Substitutions in a nanobody designed against the DisA DAC domain

The target is the DAC domain of the DNA integrity scanning protein DisA from Acetivibrio thermocellus.

Target sequence: DDEIIEVLRMMAPGTSLREGLDNILLARTGALIVIGDSEKVLSLVDGGFYINKDYTPAHIYELAKMDGAIILSKDLKKILYANALLVPDTSIPTAETGTRHKTADRVAKQTGEVVVSISQRRNIITIYMGSRKYILRET

Starting nanobody, numbered sequentially along the chain: EVQLVESGGGLVQPGRSLTLSCAASGSVSSRSTMGWYRQAPGKQRELVAAISGDKYLYADSVKGRFTISRDNAKNSIYLQMNSLRPEDTALYYCARSNTRRYGTIYWGQGTQVTVSS

In silico complex, binder last:
């Protein structure tokens, strides 16, 4: 599947995105990040703040300290929104147990966009894409 | 349906201070996200400072010099700008997220701040 290979390539060790995710993981702040600002994604957002700042590992690290979700542009060049409350359809089934992971799973299923959840407690990075889930190992 | 009116801009010498005000009209929740953005000629509009609930966010370039505050009774936010520098010269915009329209940003008209000798 070419689609998943491209997603995993964007998050491969050594990429700028992976560095940002790893920094958040090491800081144990947790995060909920949506890659893509499609109308489907934006229709699920309640509140949040328009940032429109260049993506750097340092910028996403600082913004992840805020509650809520971060929304990145599809090309990963911009951080578009932060402090966003994602309100997916709760009737969408999920096997996840934590609120952050339930939201990520549902948003990914509902929108088709890639959603990344970083668990401060479990020290893992989980990628949701449609109905698929992938766990990235600690480096 | 929400109008934002900025005021307080002007021409000032480096090292001086200015206070910007932004009044929001209409029915606005005290927990809404509001902030200040600026755009210098030839540059992209950038976030300067934002307030969301009890949390604050500042651009690195203004941290320690600028302070955002909110007066919920007046539906207003303020930006205290101290130790102004020529690179702070820009058109400053007030902005608010519209929680009823998912992702819609309301912008003010802008107020010019010019820092020059």
């Amino acid at each position: 599947d070419d689609e998943i290979i491209e997603v995993l390539r964007m998050m491969a060790p050594g990429t700028s995105l992976r560095e940002g995710l790893d920094n958040i993981l090491l800081a144990r702040t947790g995060a909920l990040i949506v890659i893509g600002d499609s109308e489907k994604v934006l229709s699920l957002v309640d509140g949040g703040f328009y940032i429109n700042k260049d993506y750097t590992p340092a910028h996403i690290y600082e913004l992840a300290k805020m509650d809520g979700a971060i929304i990145l542009s599809k090309d990963l060049k911009k951080i578009l929104y932060a402090n966003a409350l994602l309100v997916p359809d709760t009737s969408i089934p999920t096997a996840e147990t934590g609120t952050r992971h339930k939201t990520a799973d549902r948003v990914a299923k509902q929108t088709g966009e890639v959603v990344v959840s970083i668990s401060q407690r479990r020290n893992i990075i989980t990628i949701y894409m449609g109905s698929r889930k992938y766990i990235l190992r600690e480096t | 349906e929400v109008q934002l009116v900025e005021s307080g801009g002007g021409l000032v010498q480096p090292g001086r201070s200015l206070t910007l005000s932004c009044a929001a009209s209409g029915s606005v929740s005290s927990r809404s996200t509001m902030g200040w953005y600026r755009q210098a000629p030839g540059k992209q509009r950038e976030l300067v400072a934002a307030i969301s609930g009890d949390k604050y966010l500042y651009a690195d370039s203004v941290k320690g010099r600028f302070t955002i505050s909110r007066d919920n009774a007046k539906n207003s936010i303020y930006l205290q700008m101290n130790s102004l520098r020529p690179e702070d010269t820009a058109l400053y915009y007030c902005a608010r997220s519209n929680t009823r329209r998912y992702g819609t940003i309301y912008w003010g008209q802008g107020t010019q701040v010019t820092v020059s000798s």

Every structure and every effect on binding described here is predicted by computation, not measured.

Round 1 tests G103L in CDR3, where the glycine only grazes target L42 and Y81. Predicted binding is essentially unchanged, and the starting design remains the parent sequence. The leucine rests against target L42, V45 and Y81 and forms a backbone hydrogen bond with L42. Binder T33 meanwhile loses target G48, which may offset the gain.

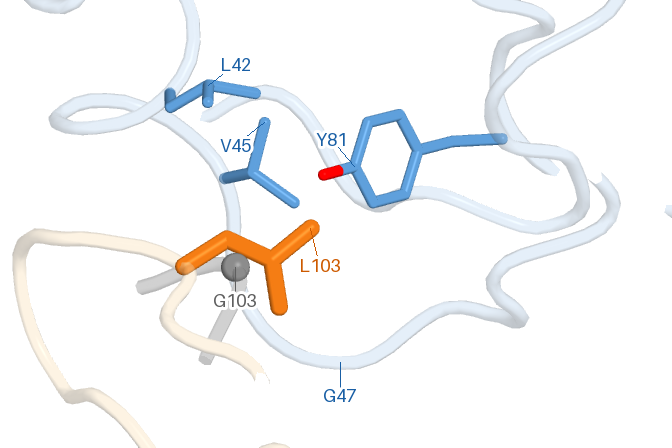
G103L beside target L42, V45 and Y81, with the old side chain in gray, the new one in orange and target residues in blue. Throughout, dashed lines are the polar contacts of just the one model drawn; the text goes by what most predictions agree on, which may be fewer bonds.

Round 2 combines M34L+S97T+I105M. Binder M34 lightly touches target F49, S97 skims target G47 and G48, and I105 lies against target Y50. Affinity is expected to stay about the same, and the set is not kept. Methionine preserves the contact with target Y50, while L34 and T97 find no steady partner. The pose shifts and gains salt bridges to target D67 and E39, without evident benefit.

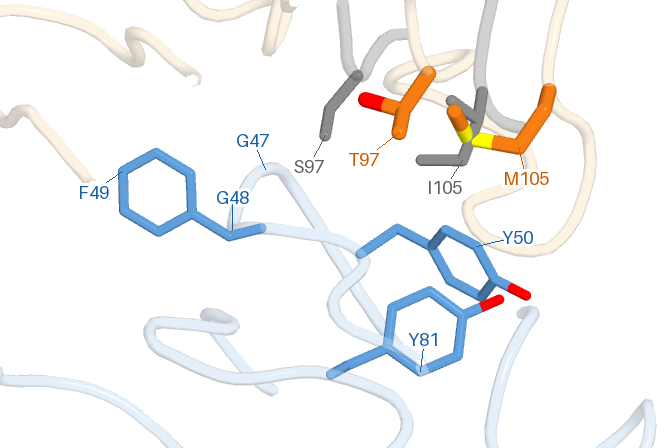
I105M and S97T with target G47, G48, F49 and Y50.

In round 3, T33V+Y102I+I105W replaces a threonine resting on target G48 and F49, a tyrosine at the edge of target L42 and S43, and the isoleucine on target Y50. The variant is predicted to bind more weakly and is dropped. It has no reliable pose, so contacts cannot explain the loss.

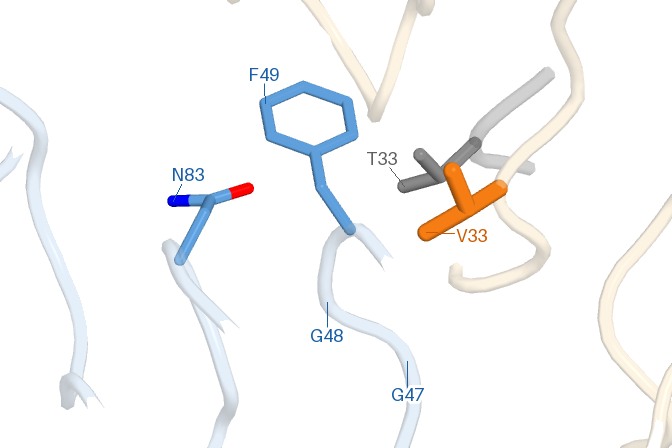
T33V with target G48, F49 and N83.

Round 4 introduces G35Y+A50Y+T99H. Binder G35 is marginally in contact with target F49, A50 packs against that same ring, and T99 meets target D46. These substitutions are predicted to weaken binding and are discarded. The complex is uncertain, but two tyrosines in place of very small residues could crowd target F49.

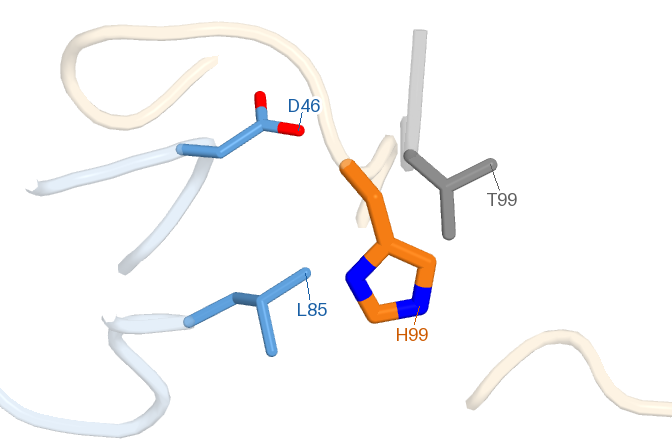
T99H with target D46 and L85, the old binder superimposed on the new pose.

Round 5 pairs K55H+T99Y, changing a CDR2 lysine that brushes target D67 and the CDR3 threonine on target D46. The pair is expected to reduce affinity, so the parent sequence stands. No dependable placement emerges, and the two effects cannot be separated.

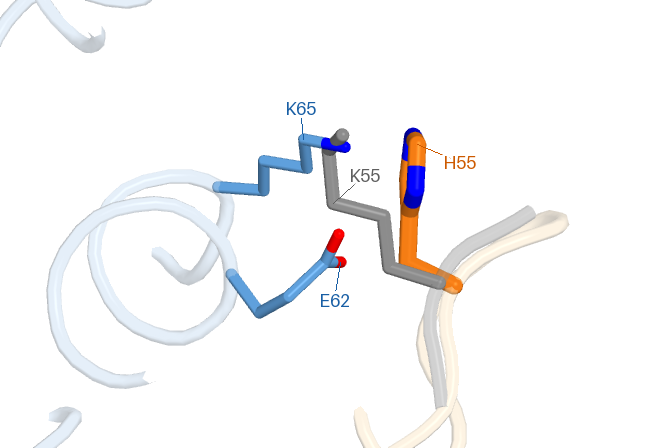
K55H with target E62 and K65, the old binder overlaid on the new pose.

Round 6 makes K55N+Y102Q+I105V. The lysine and tyrosine have only glancing contacts, with target D67 and with target L42 and S43 respectively, whereas the isoleucine sits on target Y50. Weaker binding is predicted, and the set is left behind. A shorter valine might cover target Y50 less well, though the pose is too doubtful to show this.

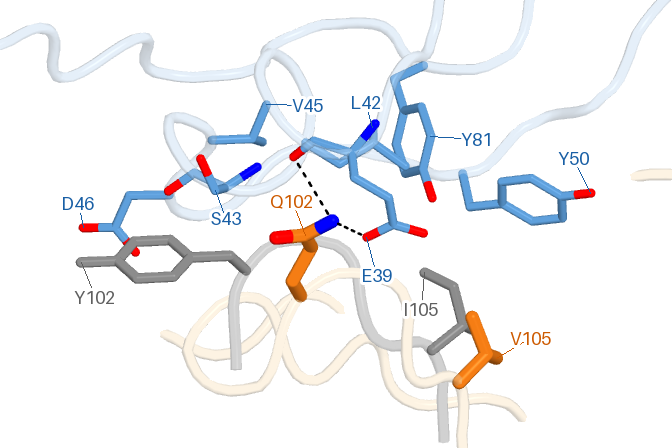
Y102Q and I105V with target L42, S43, Y50 and Y81.

In round 7, L57F+T99G alters the residues lying against target L63 and D46, respectively. The variant is predicted to bind about as tightly as the parent sequence, which is retained. In a shifted pose, the phenylalanine covers target E62 and L63, and salt bridges form to target K53 and E62. The glycine hardly reaches target D46, however, and binder T33 and A50 lose target G48 and F49. Gains and losses plausibly cancel.

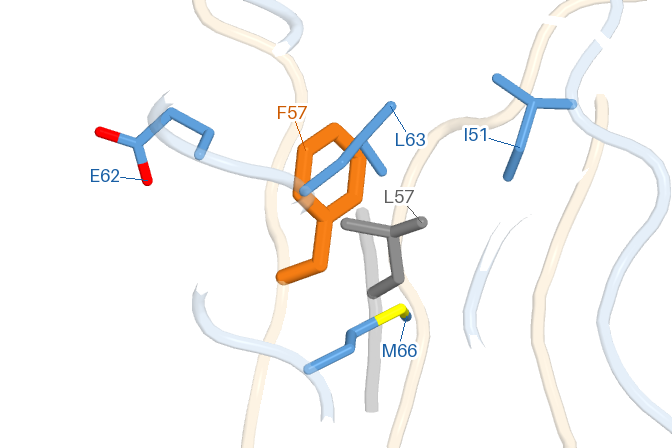
L57F with target I51, E62, L63 and M66.

Round 8 applies T33N+A50Y to two residues that touch target F49, the threonine also touching target G48. Affinity is expected to fall, and neither substitution is kept. The binder cannot be placed with confidence. As in round 4, a tyrosine at binder position 50 may be too large.

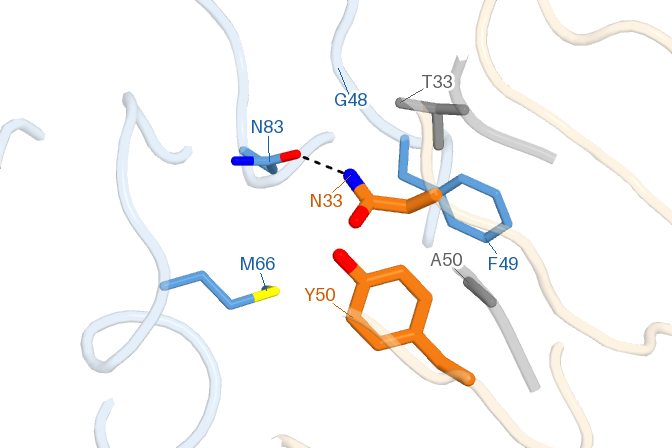
T33N and A50Y with target G48, F49, M66 and N83.

Round 9 tests T33Q+K55R, replacing the threonine on target G48 and F49 and the lysine near target D67. Together they are predicted to weaken binding, and the parent sequence is unchanged. Arginine conserves the positive charge, and without a trustworthy pose there is no structural explanation.

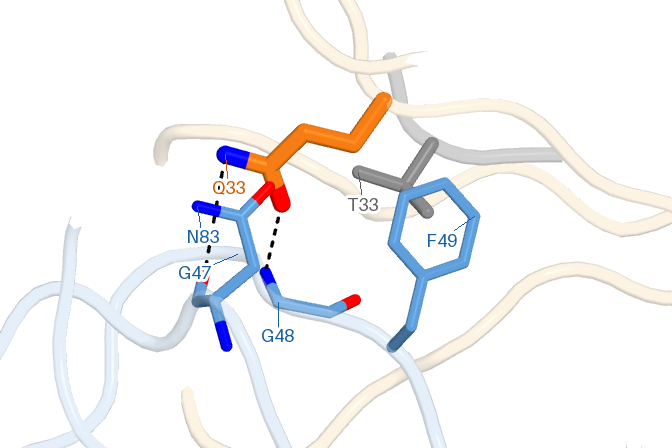
T33Q with target G47, G48, F49 and N83.

In round 10, G35I+K55H+S97F changes three residues with faint contacts: the glycine with target F49, the lysine with target D67, and the serine with target G47 and G48. This design is predicted to bind more weakly and is set aside. Its pose is unresolved, so crowding by the larger side chains at positions 35 and 97 is only a possibility.

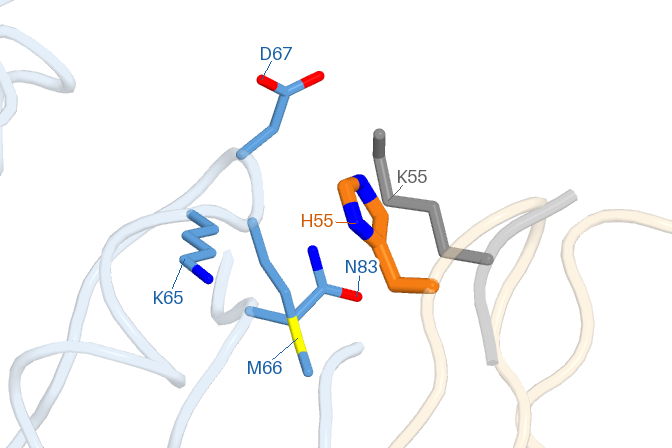
K55H with target K65, M66, D67 and N83.

Round 11 combines G35F+A50Y, at the glycine that grazes target F49 and the alanine that presses against it. The combination is expected to reduce affinity and is not adopted. Again no convincing complex forms. Every variant that enlarges either residue has fared worse, suggesting that their small size leaves room for target F49, although neither is changed alone.

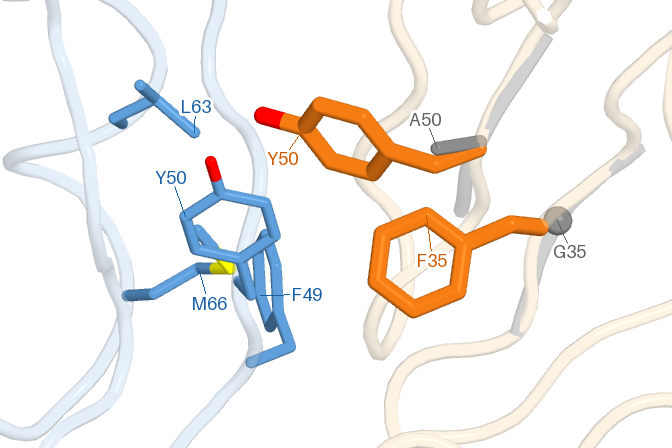
A50Y and G35F with target F49, Y50, L63 and M66, the old binder superimposed on the new pose.

Round 12 introduces M34V+K55H+Y102T. The methionine skims target F49, the lysine target D67, and the tyrosine target L42 and S43. Binding is predicted to weaken, so none is carried forward. The model gives no reliable contacts to account for this.

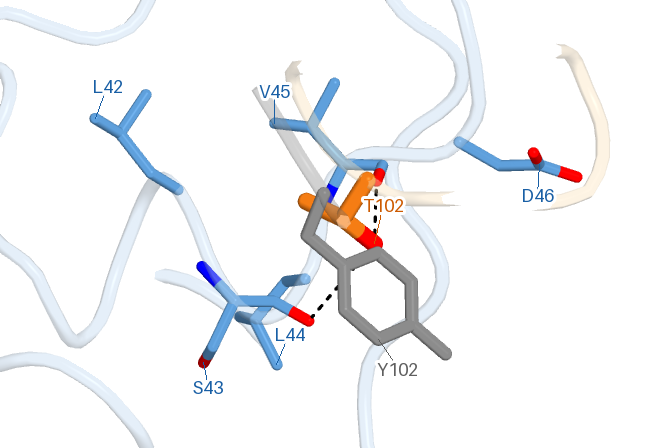
Y102T with target L42, S43, V45 and D46.

Round 13 makes T33Q alone, at the CDR1 threonine that lies on target G48 and F49. It is predicted to strengthen binding and enters the parent sequence. Glutamine keeps the contact with target F49 and adds a hydrogen bond to the backbone of target Y50, probably because its amide reaches farther than the threonine hydroxyl. Valine lacks such a group and asparagine is shorter, which is consistent with rounds 3 and 8. Round 9 differs from this variant only by K55R, which implicates that substitution in the earlier loss.

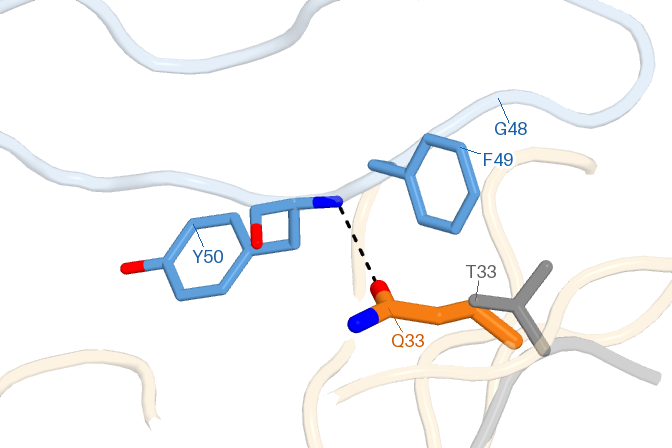
T33Q with target G48, F49 and Y50, the old binder overlaid on the new pose.

Round 14 tests S52R+L57Y+G103I. In the current parent sequence, S52 and L57 both rest on target F49, and G103 just reaches target L42 and Y81. The variant is predicted to bind more tightly, and all three substitutions are carried forward. In a shifted pose, the arginine lies along target G47, G48 and F49 and hydrogen-bonds to the G48 backbone and to target N83. The tyrosine covers target F49, I51, L63 and M66 and hydrogen-bonds to target K53, while the isoleucine meets target Y81. Binder T99 also gains hydrogen bonds to the backbone of target G47 and G48, although binder Y37 loses its packing against target Y50. Glycines leave the target backbone accessible to a long hydrogen-bond donor, and the neighboring nonpolar patch should suit an aromatic ring, but no single substitution can be credited.

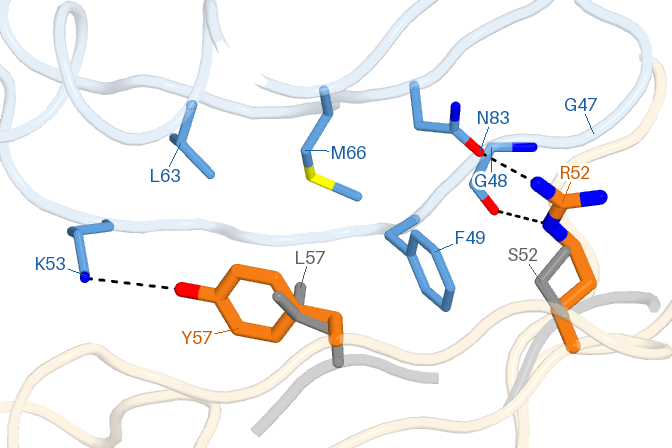
L57Y and S52R with target G48, F49, K53, L63, M66 and N83.

In round 15, R100G+R101P+I105D changes three CDR3 residues. Binder R100 forms a salt bridge with target D46, R101 brushes target L42, S43 and V45, and I105 lies against target Y50. The set is expected to reduce affinity and is dropped. The pose moves, with the proline touching target S43 and the aspartate target Y50, each hydrogen-bonding to its partner's backbone. The glycine cannot make the salt bridge, and the hydrogen bonds from binder Q33 to target Y50 and from binder Q44 to target K78 disappear. These losses may outweigh the new bonds.

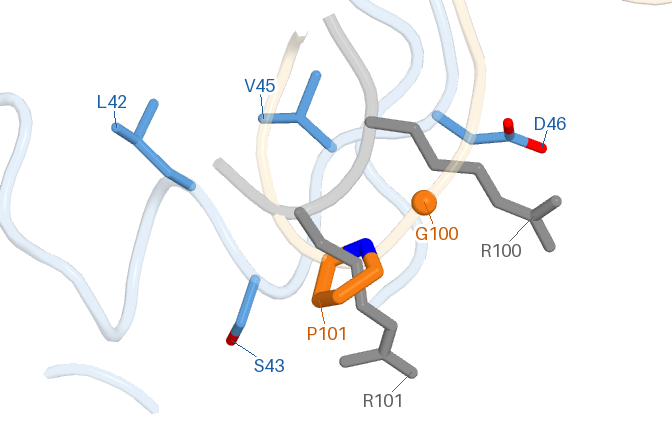
R101P and R100G with target L42, S43, V45 and D46.

Round 16 pairs T99Y+R101P. The threonine touches target G47 and hydrogen-bonds to the backbone of G47 and G48, while the arginine only skirts target L42, S43 and V45. The pair is expected to enhance affinity and joins the parent sequence. Tyrosine keeps a hydrogen bond to target G48 and spreads over target V45, D46 and G47, whereas proline has no stable contact. Binder Y37 regains its packing on target Y50 and I103 reaches target L42, though binder Y57 loses target K53 and L63. Broader coverage of the target loop is a likely reason, and proline may stiffen CDR3. Each substitution has appeared in a rejected set, in rounds 5 and 15, so those results probably reflect the accompanying changes or a different parent sequence.

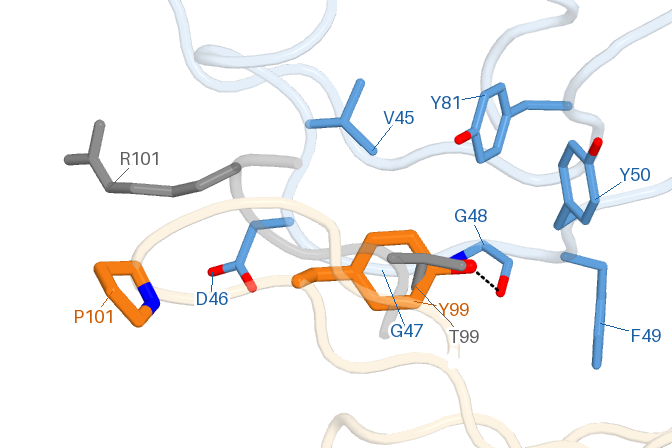
T99Y and R101P with target V45, D46, G47 and G48.

Round 17 introduces Q33L+R52L+Y99L. All three original residues lie against the target loop from V45 to F49, and they hydrogen-bond to the target's Y50 backbone, N83 and G48 backbone, respectively. The variant is predicted to bind far more weakly and is discarded. No credible pose remains. Leucine side chains cannot form hydrogen bonds, which suggests that nonpolar bulk alone is insufficient at one or more of these positions.

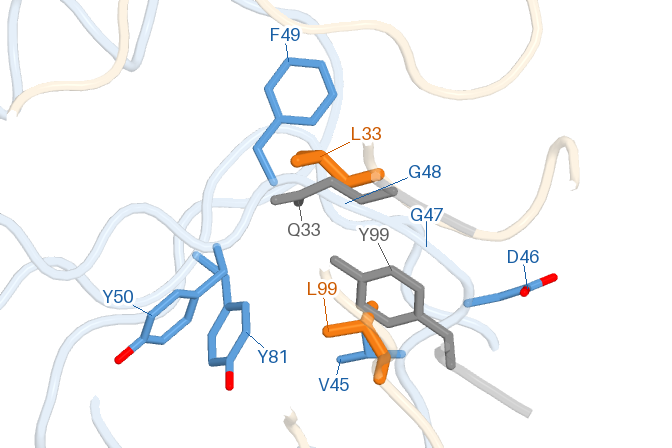
Y99L and Q33L with the target segment from V45 to Y50.

Round 18 makes S32D+Y56T+S97L. Neither serine has a steady contact with the target, and the tyrosine lightly touches target F49 and M66. These substitutions are predicted to strengthen binding, and the variant becomes the parent sequence. The leucine now packs against target Y50, while the aspartate has no lasting contact and the threonine only grazes target F49. Elsewhere, binder Y57 gains contact with target M66, and binder R100 hydrogen-bonds to the backbone of target V45. Better burial of target Y50 is the most direct explanation, but indirect effects of the other two substitutions cannot be excluded.

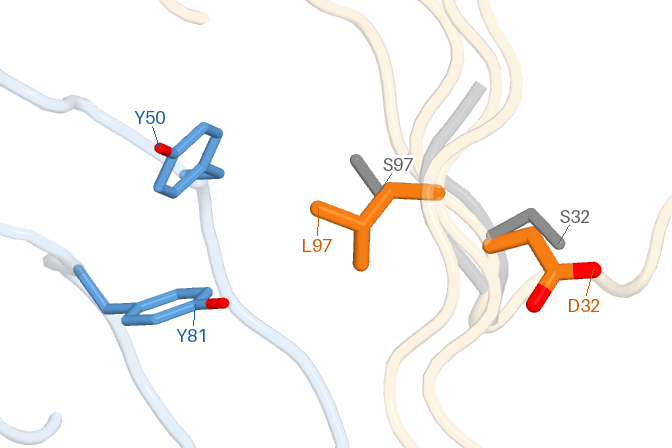
S97L and S32D with target Y50 and Y81.

Round 19 tests R31T+R52N+R100G. Binder R31 forms a salt bridge with target D46. Binder R52 lies along target G47 to F49 and hydrogen-bonds to target G48 and N83, while R100 touches target D46 and bonds to the backbone of target S43 and V45. The set is expected to reduce affinity sharply and is not kept. The pose becomes unreliable, plausibly because the short, neutral replacements give up both reach to the target backbone and positive charge near target D46.

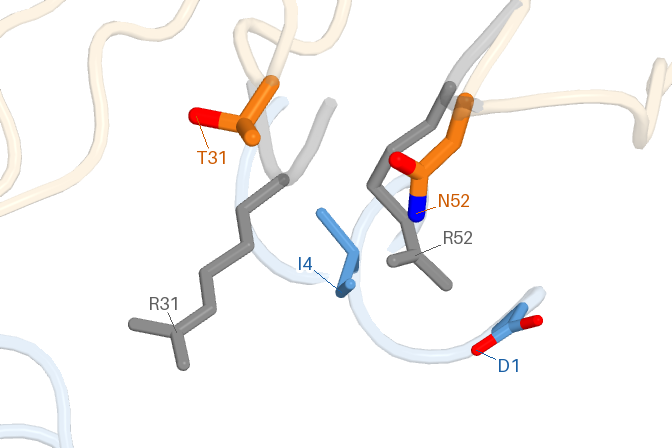
R52N and R31T with target D1 and I4, the old binder superimposed on the new pose.

The best design overall is that of round 18, carrying S32D+T33Q+S52R+Y56T+L57Y+S97L+T99Y+R101P+G103I. It is predicted to bind far more tightly than the starting nanobody, and its interface is modelled with moderate confidence.

Final sequence: EVQLVESGGGLVQPGRSLTLSCAASGSVSSRDQMGWYRQAPGKQRELVAAIRGDKTYYADSVKGRFTISRDNAKNSIYLQMNSLRPEDTALYYCARLNYRPYITIYWGQGTQVTVSS

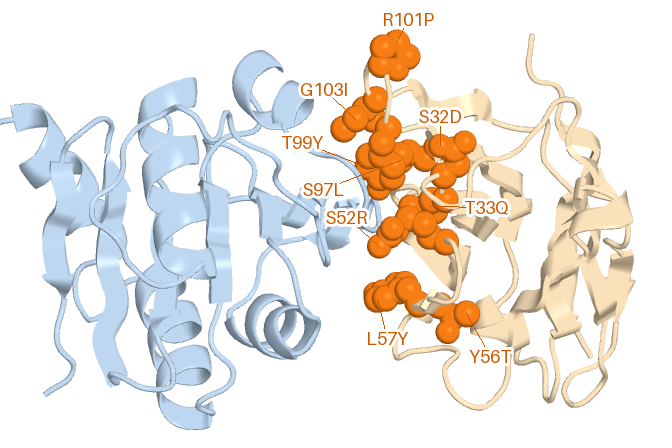
The final complex, with the target in pale blue, the binder in pale orange and side chains that differ from the start as orange spheres.

The predictions favor a binder that follows the target loop from V45 to I51, hydrogen-bonding to its backbone while covering its aromatic rings. Long side chains with polar ends suit this task: binder Q33 at the backbone of target Y50, and binder R52 and Y99 at that of target G48. Binder R31 and R100 supply positive charge beside target D46. Nonpolar packing comes from binder Y57 on target F49, I51, L63 and M66, from binder Y37, L97 and I105 on target Y50, and from binder I103 on target L42, V45 and Y81. Of the retained substitutions, only T33Q is tested alone, so the others are supported as groups.

The predictions disfavor bulky residues at binder positions 35 and 50, next to target F49, and every variant that replaces binder K55, although these changes always come with others. They weigh most heavily against exchanging the hydrogen-bonding residues at positions 33, 52 and 99 together for leucine, or the arginines at positions 31, 52 and 100 together for short, neutral residues.